A binder for this site on the PTS system glucose-specific EIIA component faces a mixed surface, where phenylalanines, valines and isoleucines lie among histidines and acidic side chains. The chemical problem is to cover the nonpolar groups without stranding the polar ones, which give up water when a partner arrives. Every structure here, and every gain, loss or lack of change, was estimated by computation rather than measured.

Target sequence: MGLFDKLFGSKQKESQEIKIYAPLTGEIVNIEDVPDVVFSEKIVGDGVAIRPSGDTIVAPVNGTIGKIFETNHAFSIESEEGVELFVHFGIDTVELKGEGFTRLAQEGQTVKVGEPIIKFDLALLEGKAKSVLTPIVISNMDEISNLSKLNGQVVAGESVVLTLTK

Starting minibinder, 73 residues forming two helices: ERRRRRRRRRERRRERRLERELEIERLRREIEEAKKEIKKVKKRRKGNGNKKDARKILKELIKELLEIYMQLV

Each variant was built on the running best, initially this starting design, and compared with it. Residues belong to the binder unless assigned to the target.

L72A shortened a leucine near the end of helix 2 that only grazed the target's V94. Predicted binding was much weaker. Alanine still brushed the target's V94, and now D92, while several contacts shifted elsewhere. The local contacts do not explain so large a loss.

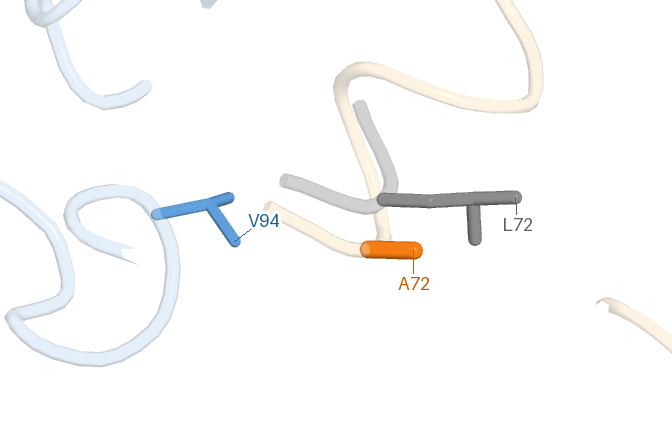
L72A beside the target's V94, with the old side chain gray, the new one orange and target residues blue. Throughout, dashed lines are the polar contacts of just the one model drawn; the description keeps to bonds found in a majority of the models.

R28N replaced a helix 1 arginine that formed a salt bridge with the target's E41 and lay against its I43. This was predicted to be very harmful, and the complex could not be modelled reliably. Short, polar asparagine may be a poor neighbor for isoleucine.

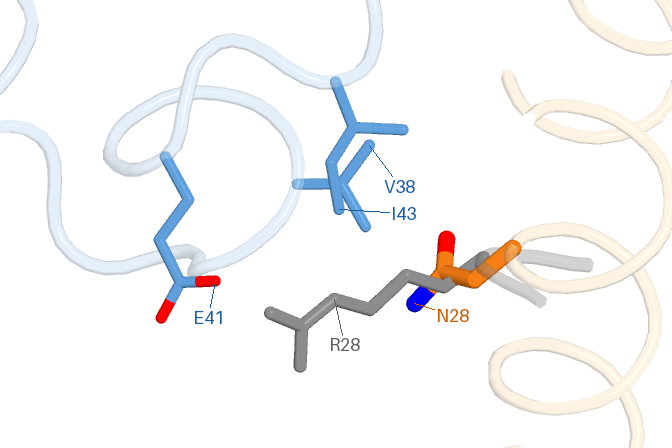
R28N with the target's V38, E41 and I43.

Y69F removed the hydroxyl from a helix 2 tyrosine that hydrogen-bonded to the target's D36 and packed against its D36 and V38. Computed binding went down sharply. Phenylalanine touched the target's V38 and I43 but no longer D36. The hydroxyl probably matters because it gives that carboxylate a partner while the ring covers nonpolar surface.

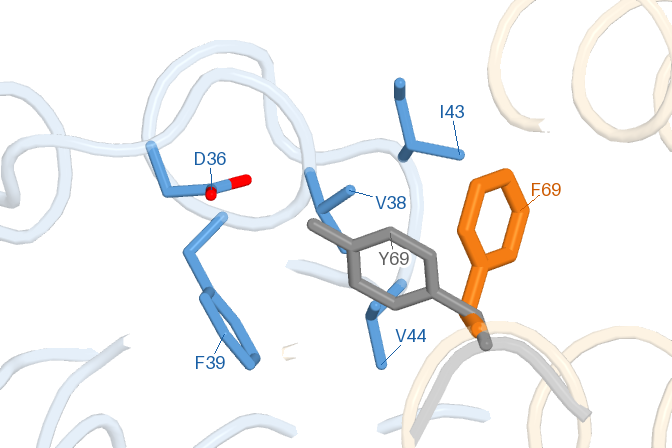
Y69F among the target's D36, V38, F39, I43 and V44.

R20K, K42H and L72M came together. In helix 1, R20 had paired with the target's D92 and E95, and K42 had hydrogen-bonded to the backbone of its D142; L72 had little contact. The modelled interaction got weaker. Neither K20 nor H42 kept a steady partner, and M72 merely skimmed the target's D92 and V94. Shorter polar side chains may have fallen out of reach, though the effects cannot be separated.

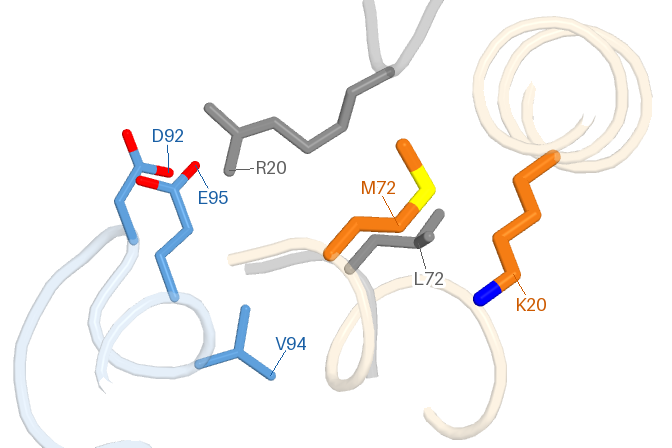
L72M and R20K near the target's D92, V94 and E95.

K42R, K59W and V73L altered the backbone bond to the target's D142, a helix 2 lysine paired with its D142 and E143, and the terminal valine. That valine rested on the target's H88 and made backbone hydrogen bonds with its D92, T93 and V94. The set was predicted to be strongly deleterious, and no trustworthy pose emerged. Tryptophan cannot sustain salt bridges, but any of the replacements could have been responsible.

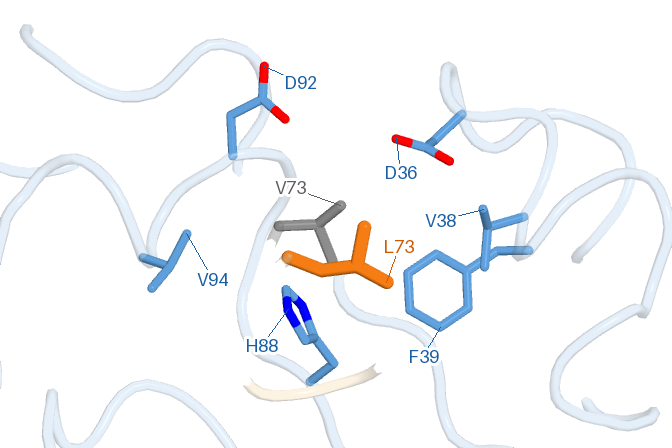
V73L with the target's D36, V38, F39, H88, D92 and V94.

R55H, E67Y and V73K changed the same valine and two helix 2 residues: R55, paired with the target's D142, and E67, lying against its K67, F69 and F86. Predicted binding was far weaker, with the binder's placement uncertain. A charged lysine near the target's H88 might be costly, as might exchanging arginine for mostly neutral histidine, but neither was tested alone.

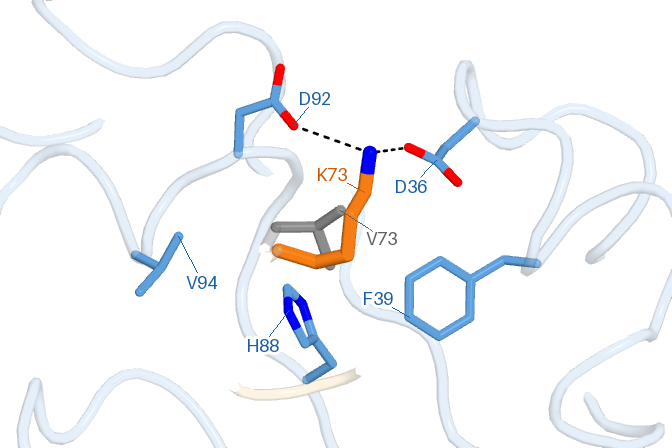
V73K with the target's D36, F39, H88, D92 and V94.

I24K put lysine in place of a helix 1 isoleucine that scarcely reached the target's V38. It was predicted to be beneficial and became the running best. K24 formed salt bridges with the target's D36 and D92, and V73 gained packing on its D36 and I91, although R28 lost its bridge to the target's E41. A long, positive side chain apparently made use of acids that isoleucine could not engage.

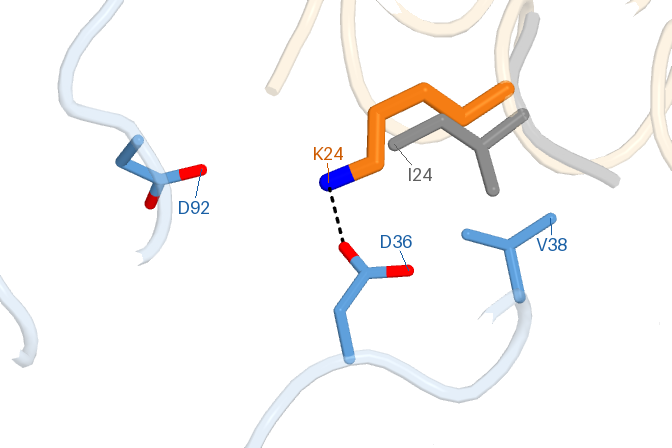
I24K beside the target's D36, V38 and D92.

R20Q, I31L and M70Q were tried on this K24 design. R20 had paired with the target's D92 and E95, and I31, in helix 1, had touched its I43. M70, in helix 2, had nestled among the target's F39, V44, F69, F86 and H88, with a backbone hydrogen bond to its H73. Computed binding fell steeply. The pose shifted, Q20 and L31 had no lasting contacts, and Q70 retained only the target's F69. A polar amide plausibly suits this aromatic hollow poorly, although the other replacements may have contributed.

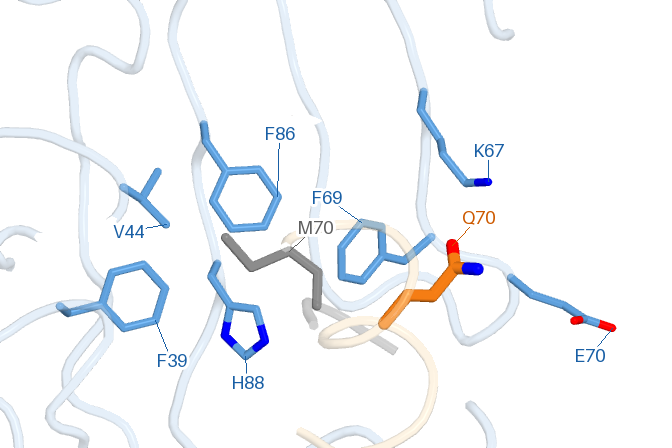
M70Q among the target's F39, V44, F69, F86 and H88.

K35F exchanged a helix 1 lysine that hydrogen-bonded to the backbone of the target's I43. The modelled interaction got much weaker. Phenylalanine hardly touched that isoleucine, and some helix 2 contacts disappeared. The position seems to need a hydrogen-bond donor: a nonpolar neighbor is no invitation for a ring when the actual partner is its backbone.

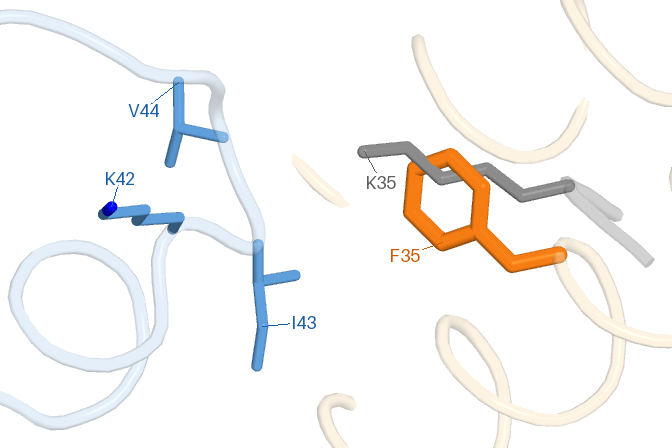
K35F beside the target's K42, I43 and V44.

K24L, L66V and M70S involved the lysine paired with the target's D36 and D92, a helix 2 leucine against its V44 and F86, and the methionine in the aromatic hollow. They were predicted to be highly deleterious. L24 had no steady contact, whereas V66 kept the leucine's partners. S70 kept the backbone bond and touched the target's F69 and F86, but lost its F39, V44 and H88. Lost charge pairing and an underfilled hollow are both likely causes.

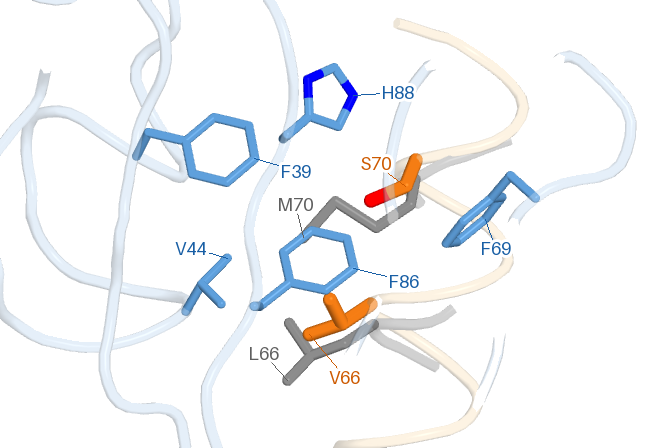
M70S and L66V with the target's F39, V44, F69, F86 and H88.

I31M replaced, on its own, the isoleucine lying against the target's I43. Predicted binding was much weaker. Methionine left that partner and only brushed the target's V38, while M70 lost contact with the target's V44. Isoleucine's compact, branched shape may seat the helix better than a flexible chain of similar greasiness.

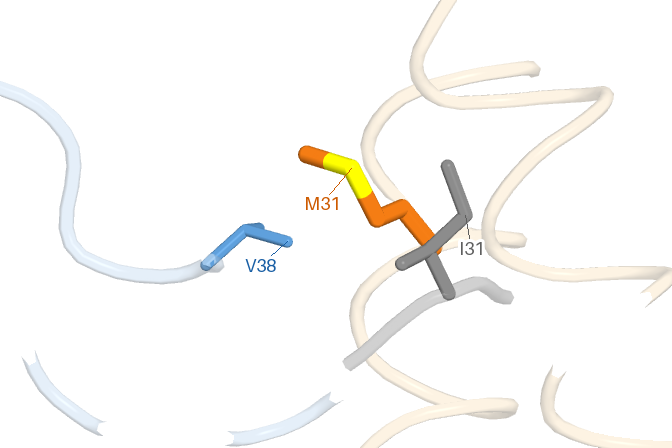
I31M near the target's V38, with the old binder laid onto the new pose.

Q71R changed a helix 2 glutamine resting on the target's F69. It was predicted to be neutral and was not retained. Arginine formed a salt bridge with the target's E70 but also approached its positively charged K67, and the bridges to the target's D142 from R55 and to its E143 from K59 disappeared. Gains and costs may have cancelled.

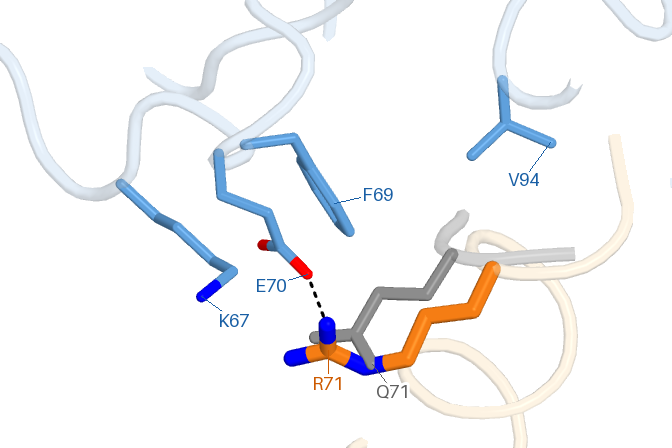
Q71R with the target's K67, F69, E70 and V94.

K63R lengthened a helix 2 lysine that had no consistent target partner. Computed binding stayed about the same, so the running best kept K63. Arginine did reach the target's E84, but an exposed salt bridge may barely repay the water and flexibility it sacrifices.

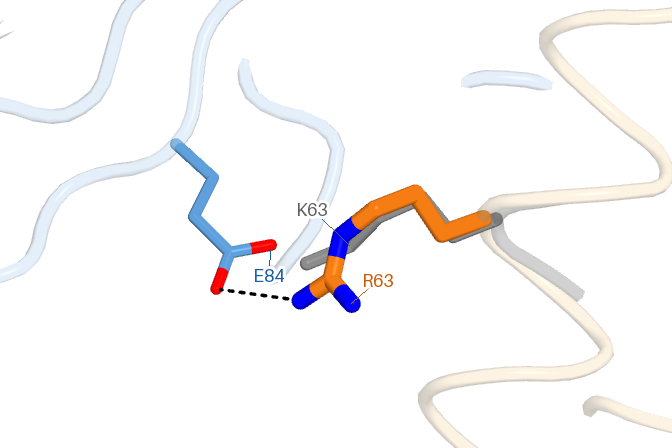
K63R beside the target's E84.

R28L, Y69E and Q71R were combined. R28 had packed against the target's V37 and I43, Y69 against its D36 and V38 with a hydrogen bond to D36, and Q71 against its F69. The combination was predicted to be severely harmful and gave no dependable pose. Since Q71R alone had been neutral, suspicion falls on the others, especially Y69E, which would put negative charge beside the target's D36.

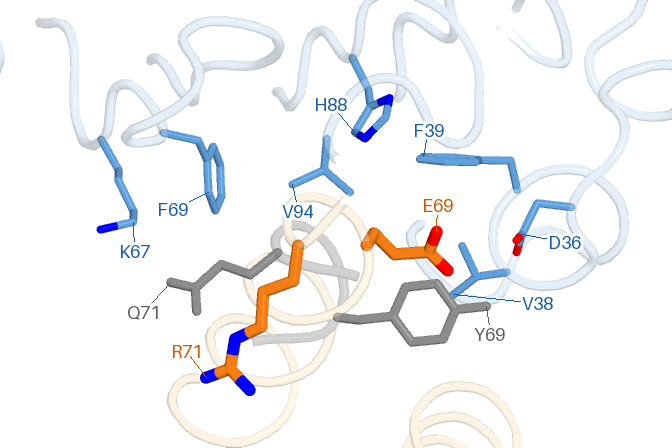
Y69E and Q71R near the target's D36, V38, K67 and F69, with the variant laid onto the earlier design's pose.

E67Q, Y69L and V73I changed the glutamate against the target's K67, F69 and F86, the tyrosine bonded to its D36, and the valine then touching its D36, H88 and I91. Computed binding went down. Q67 lost the target's F86, and L69 kept only its V38. I73 packed against the target's V38, F39, H88 and I91 and made backbone bonds to its D92, T93 and V94. As with Y69F, the missing hydroxyl may have been costly, though it was not isolated here.

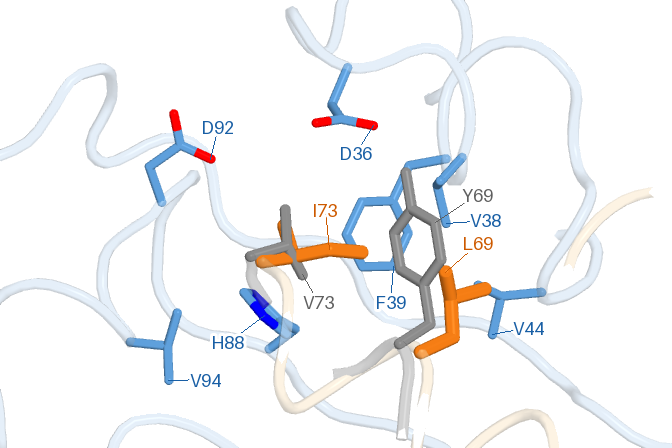
V73I and Y69L among the target's D36, V38, F39, H88 and D92.

L18A, R28V and V73I replaced a helix 1 leucine with no steady target contact, the arginine against the target's V37 and I43, and the valine against its D36, H88 and I91. Predicted binding was stronger, and this became the running best. A18 remained out of contact, and V28 still packed on the target's I43. I73 touched the target's D36, F39 and H88, with backbone bonds to its D92 and T93. Several salt bridges vanished, including that from K24 to the target's D92. Better nonpolar packing may have outweighed them, but no single replacement can be credited.

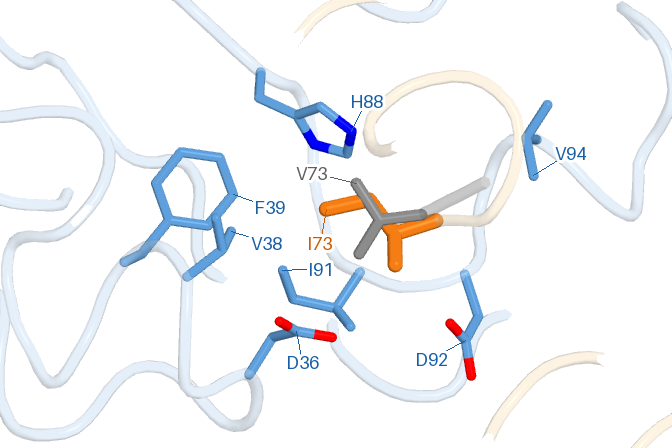
V73I among the target's D36, F39, H88, I91 and D92.

The best design overall carried L18A, I24K, R28V and V73I. Its modelled interface was confident, and its predicted binding was much stronger than at the start.

Final sequence: ERRRRRRRRRERRRERRAERELEKERLVREIEEAKKEIKKVKKRRKGNGNKKDARKILKELIKELLEIYMQLI

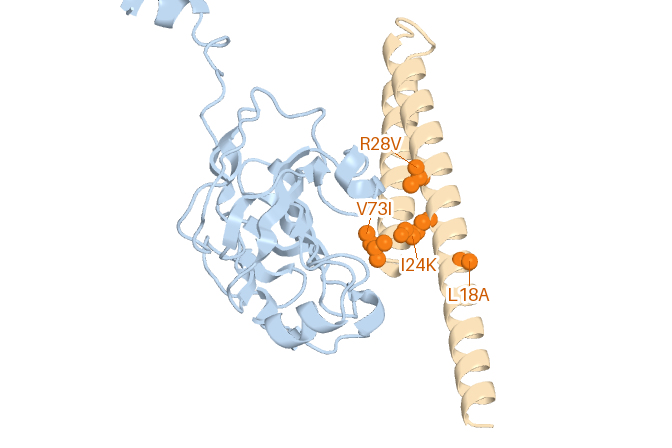
The final complex, with the target pale blue, the binder pale orange and side chains that differ from the start as orange spheres.

The predictions favored a nonpolar center with well-placed donors around it. M70 covered the target's F39, F69 and F86, supported by L66 against its V44. A branched hydrophobe at 73 lay against the target's F39 and H88 while its backbone bonded to the target's D92 and T93. Position 28 accepted valine against the target's I43, so arginine was not essential there. The clearest polar preferences were lysine at 24 and tyrosine at 69, both engaging the target's D36, and lysine at 35 for the backbone of its I43. R20 and K59 supplied further salt bridges, to the target's E95 and D142.

The predictions argued against asparagine at 28, phenylalanine at 35 or 69, methionine for I31 and alanine for L72, even though those two residues had little steady contact in the final model or throughout, respectively. Less directly, they discouraged polar side chains at 70 and an acid at 69. Extra salt bridges from arginine at 63 or 71 brought no predicted advantage.